A nanobody on a DUF2255 protein: what each replacement did at the interface

The target is a DUF2255 family protein from Actinomycetes, possibly only one domain of the full protein: MTDWNEADLNRIGAAEELDLESERGDGTLRAPVTMWVVRAGDRLYVRSVKGTDGPWYRGTRSRHQGRVRAGGVRADVTFHDAAPNEYADVDAAYRTKYGRYPSIVEHVLTEQARASTLRLEPR
The binder is a nanobody of 124 residues, and its starting sequence was: QVQLVESGGGSVQAGGSLRLSCAASGSKISGYTVAWFRQAPGKGREGVAVIFFDPSYADAVKGRFTISQDNAKNTLYLQMNSLKPEDTAMYYCAASDGSALFRLLFDPENQQYWGQGTQVTVSS

The predicted pose of the binder on its target:
Amino acid sequence: MTDWNEADLNRIGAAEELDLESERGDGTLRAPVTMWVVRAGDRLYVRSVKGTDGPWYRGTRSRHQGRVRAGGVRADVTFHDAAPNEYADVDAAYRTKYGRYPSIVEHVLTEQARASTLRLEPR
Amino acid sequence: QVQLVESGGGSVQAGGSLRLSCAASGSKISGYTVAWFRQAPGKGREGVAVIFFDPSYADAVKGRFTISQDNAKNTLYLQMNSLKPEDTAMYYCAASDGSALFRLLFDPENQQYWGQGTQVTVSS
Repeated sequence: MTDWNEADLNRIGAAEELDLESERGDGTLRAPVTMWVVRAGDRLYVRSVKGTDGPWYRGTRSRHQGRVRAGGVRADVTFHDAAPNEYADVDAAYRTKYGRYPSIVEHVLTEQARASTLRLEPR
Repeated sequence: QVQLVESGGGSVQAGGSLRLSCAASGSKISGYTVAWFRQAPGKGREGVAVIFFDPSYADAVKGRFTISQDNAKNTLYLQMNSLKPEDTAMYYCAASDGSALFRLLFDPENQQYWGQGTQVTVSS
């Protein structure tokens, strides 16, 4: 298990957007997809507004590994399914960071979106 | 991967109506944010209408165009009423993946999949 260094955690957590590339079964990277990213404590999370039906989320299911780019940081990561007891902190992080977009934030806080919550672990 | 095929374009007189269809295959359209773009001769592609969760429209088409999505048929539609000569363009169906950031919804550079387009010509 690898933790984010503080500089990367700050830069990625403060970035408005994150590009995510999931690995195919053969280890090659899929094209990057732009999404929101939030920091809760010393962890970083992403969600699909389309829930587990979202194509980028489904892409992570192949190998649970990939690459992210945000705030000038590029990192290889493992995608971990968040446990339901993490959802409240992640919800609060979305409200704080993106509260100026209340309609979109409402959609990332649905049960369907919550089910797609992934924690990014550097590797 | 999703493939998109537009149909329903044609020539109409000003004030007329057309309905465009975009048939999707290879993936469920419900997993994407889907939109209509158009390109007039000599111009870049511009966003016309998008479905994120609710429909949104470019100012030029508000009140005249209606975007809709039928997930059972895996098809996106654009109903175009009160057509004007300035609506003459090649119309494209587009799909994007991700958290569907609002600023990117109408940006052609952030669409991942495109159809080949269907021509709409509105004569005065």

Both chains are numbered sequentially from the first residue shown, so the nanobody positions do not follow an antibody numbering scheme. All structures and binding outcomes described here came from a structure prediction model; nothing was measured in a laboratory.

The site on the target mixes several surfaces. Helical residues P55, W56, S103, I104 and H107 offer greasy and aromatic patches with some polar groups between them. The strand residues V33, T34 and M35 run through the middle, and loops contribute the acidic pair E16 and E17 along with W36, S48, V49, K50 and others. In the starting model, the binder's CDR1 reached K50 and P55 through Y32. In CDR2, F52 and F53 covered V49, I104 and H107. CDR3 did the most varied work: D97 sat against V33, P55 and W56 and bonded to the backbone of W56, L101 lay on E17 and W36, R103 formed a salt bridge with E17, and L104 rested on T34.

The first mutant carried D54->E in CDR2. D54 had no steady contact with the target, and the replacement kept the negative charge while lengthening the side chain. It was predicted to be harmless, with computed binding about the same, and the parent sequence stayed as it was. E54 only grazed the target's S103, so the extra length probably brought too little new contact to matter.

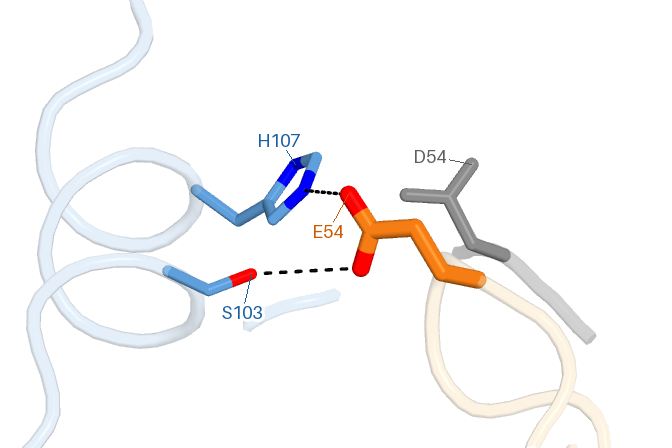
Close-up of D54->E, with the old side chain in gray, the new one in orange and target residues S103 and H107 in blue. Each close-up shows one of several predicted models, with close polar atoms joined by dashes; the text counts only contacts that most of the models share.

Next came G31->I in CDR1. G31 has no side chain, and it made only slight contact with the target's K50, D53, G54 and P55. Computed binding went up, and I31 joined the parent sequence. The new side chain settled against P55, a plausible gain because both are nonpolar. Elsewhere, the binder's A100 gained contact with W36 while S99 lost its contact with M35.

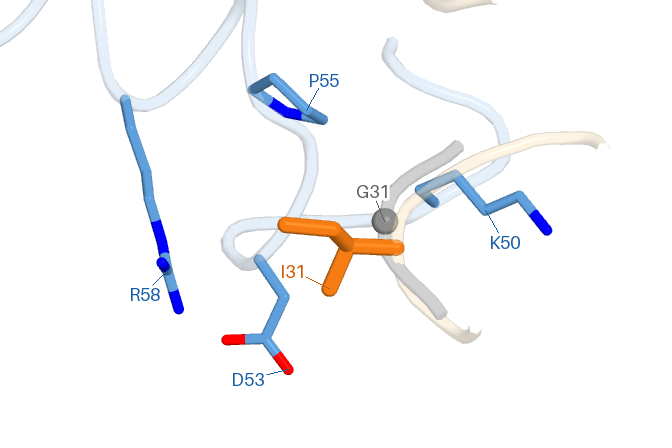
Close-up of G31->I beside target residues K50, D53, P55 and R58.

The third mutant tested D97->I in CDR3. D97 lay against P55 and W56 and its side chain bonded to the backbone of W56; isoleucine is nonpolar and cannot make that hydrogen bond. The replacement was predicted to be very harmful, and the parent sequence kept D97. The model no longer placed the binder confidently on the target, so there were no dependable new contacts to read. Loss of the polar, charged group is a likely reason.

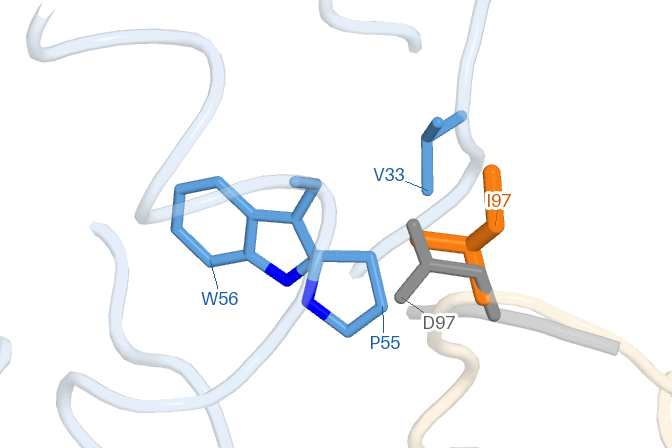
Close-up of D97->I with target residues V33, P55 and W56.

The same position was then given another greasy side chain, D97->L, in place of the same aspartate with the same contacts to P55 and W56. Computed binding went down sharply once more, and D97 stayed. Again the model settled on no trustworthy arrangement. Leucine, like isoleucine, lacks the charge and the hydrogen-bonding ability of aspartate, which may be what this spot misses.

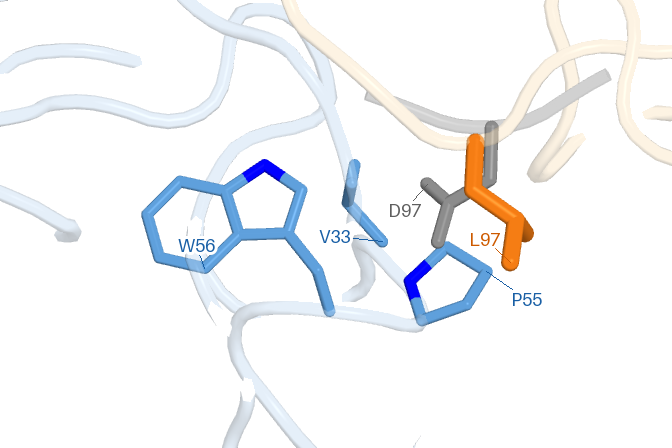
Close-up of D97->L with target residues V33, P55 and W56.

Attention moved along CDR3 with L101->N. L101 rested on the target's E17 and W36, and asparagine exchanged that nonpolar side chain for a polar one. Computed binding hardly moved, so the parent sequence was unchanged. N101 formed a hydrogen bond to E17 but lost the steady contact with W36, while the backbone of S99 gained a bond to the backbone of T34. The polar gains may have roughly offset the lost greasy contact.

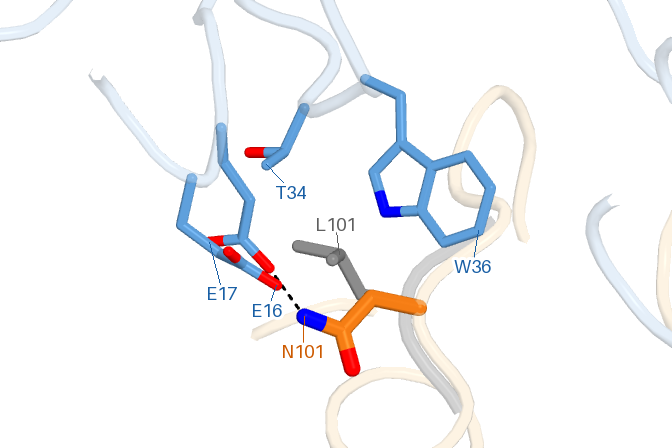
Close-up of L101->N with target residues E16, E17, T34 and W36.

Another CDR3 leucine was replaced in L104->Q. L104 sat against T34, and glutamine is of similar size but polar. This was predicted to be very harmful, and L104 was kept. On paper the new contacts looked respectable: Q104 bonded to E17 and lay against it, S99 gained a backbone bond with T34, and F102 touched I104. A100 lost its contact with W36, but the contacts as a whole do not explain so large a drop.

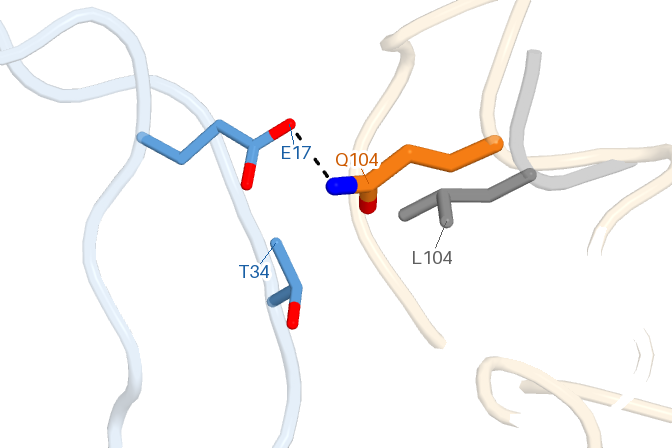
Close-up of L104->Q with target residues E17 and T34.

In CDR2, F53->V then traded a large aromatic side chain for a small branched one. F53 had been resting on V49 and H107. Computed binding went up, and V53 entered the parent sequence alongside I31. V53 now touched S103, I104 and H107, and its neighbor D54 gained a hydrogen bond to S103. The smaller side chain may simply have suited this patch better than the bulky ring.

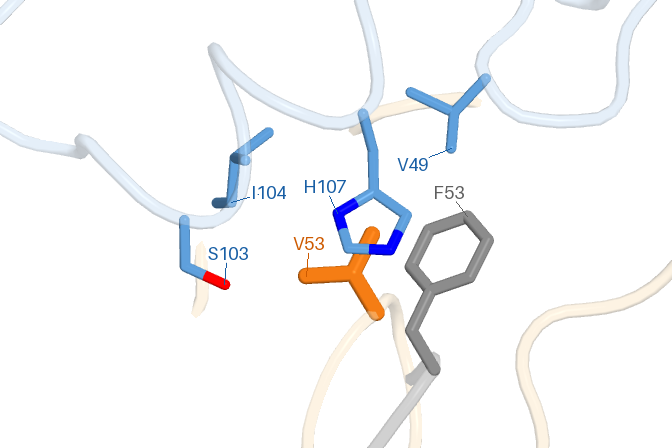
Close-up of F53->V with target residues V49, S103, I104 and H107.

With D54 now bonded to S103, D54->E was tried again in the new background. It still made no real difference to computed binding, and D54 remained. E54 kept the hydrogen bond to S103, in line with the fact that both side chains carry the same acidic group.

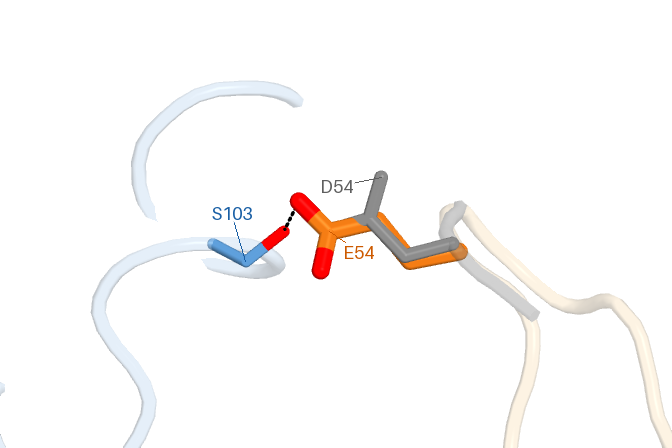
Close-up of D54->E in the updated parent sequence, with target residue S103.

Position 97 returned with D97->W, which placed a large aromatic side chain where D97 touched V33, P55 and W56 and bonded to the backbone of W56. Computed binding fell steeply, and the parent sequence kept its aspartate. W97 still lay against V33 and P55, but the contacts with W56, including the hydrogen bond, were gone. Extra aromatic surface apparently did not make up for the loss of a small, charged side chain.

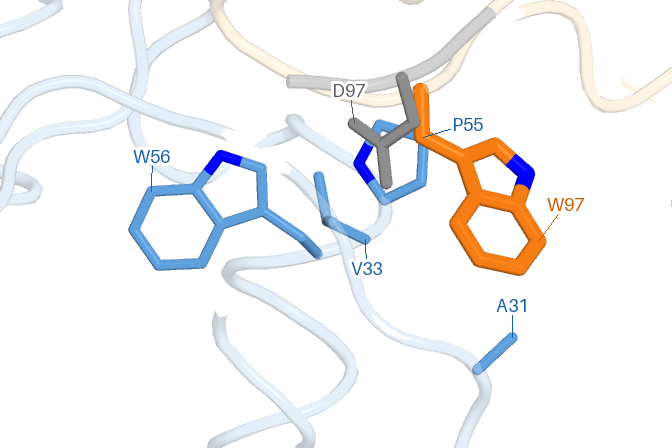
Close-up of D97->W with target residues A31, V33, P55 and W56.

The next mutant made three CDR3 replacements together: G98->S + S99->E + Q112->H. Before the change, G98 made slight contact with V33, T34 and W56, S99 brushed T34 and M35, and Q112 only just reached V33. The combination was predicted to be helpful, and all three replacements were carried forward. S98 bonded to the backbone of T34 and lay against that residue. E99 bonded to S48, W56 and the backbone of V49, touched all three residues, and paired with T34 backbone to backbone. H112 bonded to the backbone of P32 and rested on V33. There were costs too: Y32 lost its backbone bond to K50, and D97 lost its contacts with W56. The added polar groups may have helped overall, but because the three came together, none can be credited alone.

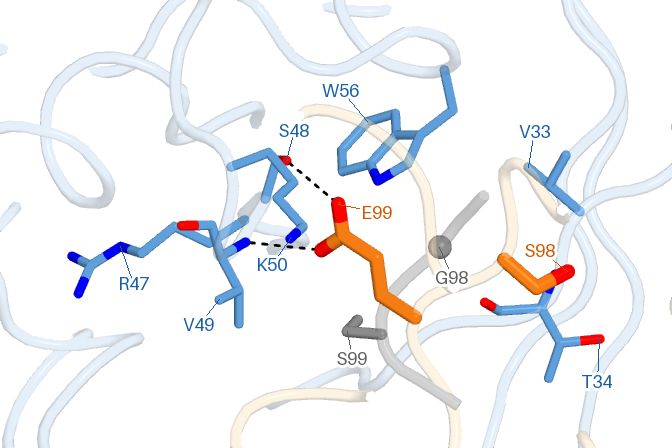
Close-up of S99->E and G98->S with target residues V33, T34, R47, S48, V49, K50 and W56.

E109->A removed a charged side chain from CDR3 that had no steady contact with the target. The replacement was predicted to be harmless, and E109 stayed in the parent sequence. A109 had no steady contact either, which fits the lack of effect.

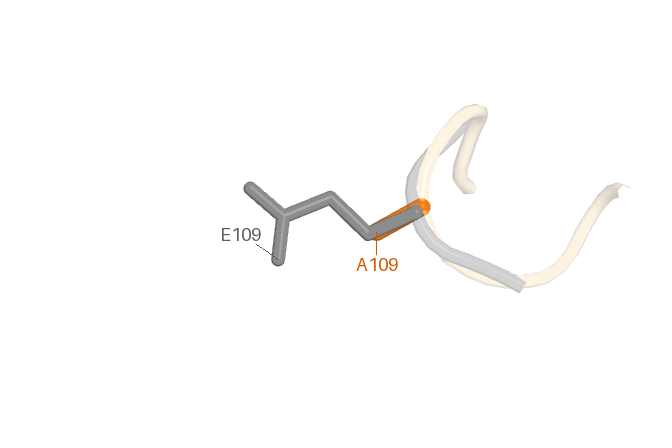
Close-up of E109->A, with no target residue near enough to be drawn.

I31->G then reversed an earlier replacement, taking away the side chain that lay against P55. Computed binding went down, and I31 was kept. G31 only skimmed K50 and P55, and D97 also lost its contact with P55. Less nonpolar contact with the proline is the likely reason, in agreement with the earlier change in the other direction.

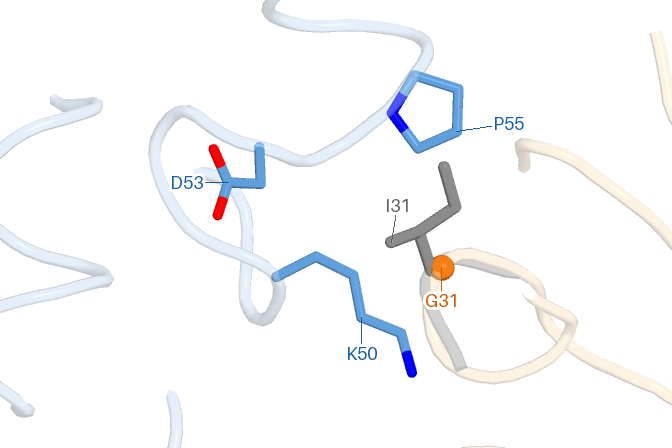
Close-up of I31->G with target residues K50, D53 and P55.

Beside it in CDR1, S30->Q exchanged a short polar side chain for a longer one. The backbone of S30, not its side chain, was bonded to K50. Computed binding was essentially unchanged, and S30 remained. Q30 made the same backbone bond, which a change of side chain need not disturb.

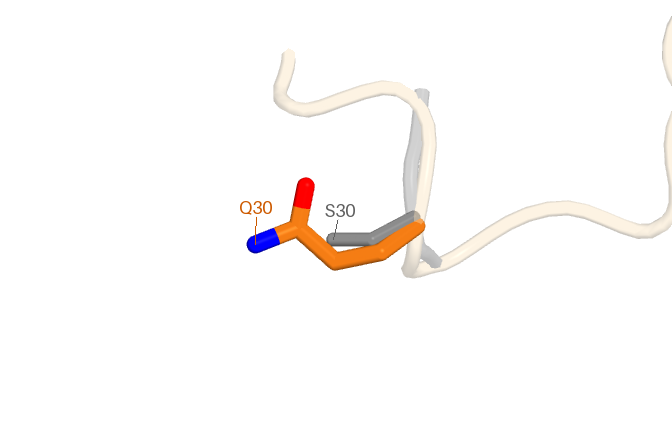
Close-up of S30->Q, with no target residue near enough to be drawn.

L104->A revisited the position where glutamine had been tried, this time cutting the side chain down to a single methyl group. In the current parent sequence, L104 made only light contact with E17 and T34. The mutant's computed binding went up, and A104 was carried forward. A104 made the same light contacts, while N110 gained a hydrogen bond to T34. Less bulk at 104 may have made room for this, though the contacts do not prove it.

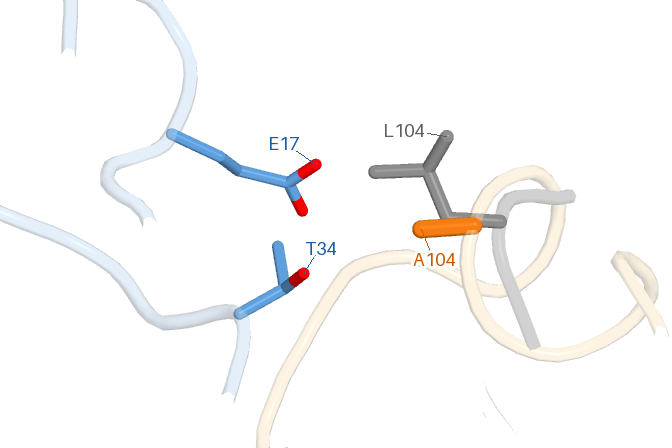
Close-up of L104->A with target residues E17 and T34.

Finally, L101->M replaced one nonpolar side chain with another that is longer and more flexible. L101 now lay against E16, E17, W36 and Y101, and its backbone bonded to E17. The replacement was predicted to be harmful, so L101 stayed. M101 kept the backbone bond and most of the contacts and added I104, but it lost E16, and N110 no longer bonded to T34. Those losses may account for the drop.

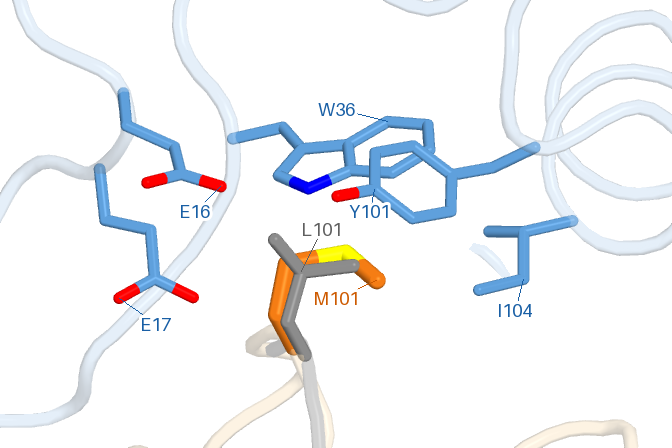
Close-up of L101->M with target residues E16, E17, W36, Y101 and I104.

The best design overall was therefore the parent sequence carrying G31->I, F53->V, G98->S, S99->E, Q112->H and L104->A, with computed binding far better than at the start: QVQLVESGGGSVQAGGSLRLSCAASGSKISIYTVAWFRQAPGKGREGVAVIFVDPSYADAVKGRFTISQDNAKNTLYLQMNSLKPEDTAMYYCAASDSEALFRALFDPENQHYWGQGTQVTVSS

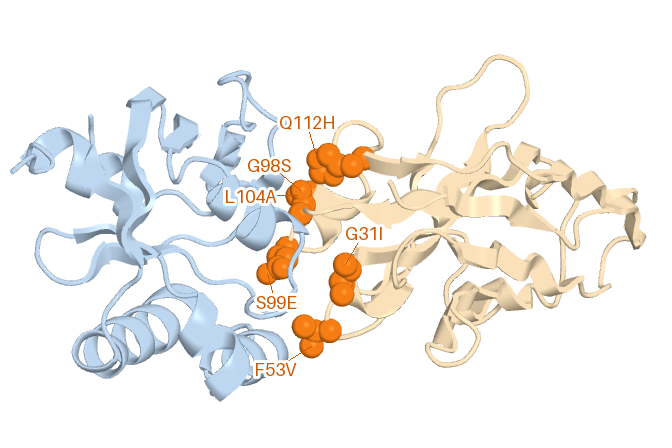
The whole final complex, with the target in pale blue, the binder in pale orange and the side chains that differ from the start as orange spheres.

What does this target want from a binder, as far as the predictions go? They favor a nonpolar side chain at 31 to cover P55, since isoleucine helped and going back to glycine hurt. At 53 they favor compact valine over phenylalanine, near S103, I104 and H107. Position 97 should stay aspartate: isoleucine, leucine and tryptophan were all predicted to be very harmful there. Its bond to W56 was absent from the final model, however, so that contact cannot be the whole story. Serine at 98, glutamate at 99 and histidine at 112 are favored as a set, offering polar groups to the strand and loops around T34, V49 and P32, with their separate shares unknown. At 104, small alanine was favored and glutamine is best avoided. At 101, leucine is a sound choice; methionine looked worse, while asparagine was neutral in an earlier background. Positions 30, 54 and 109 tolerated the replacements tried, so they seem less promising places to look for large gains.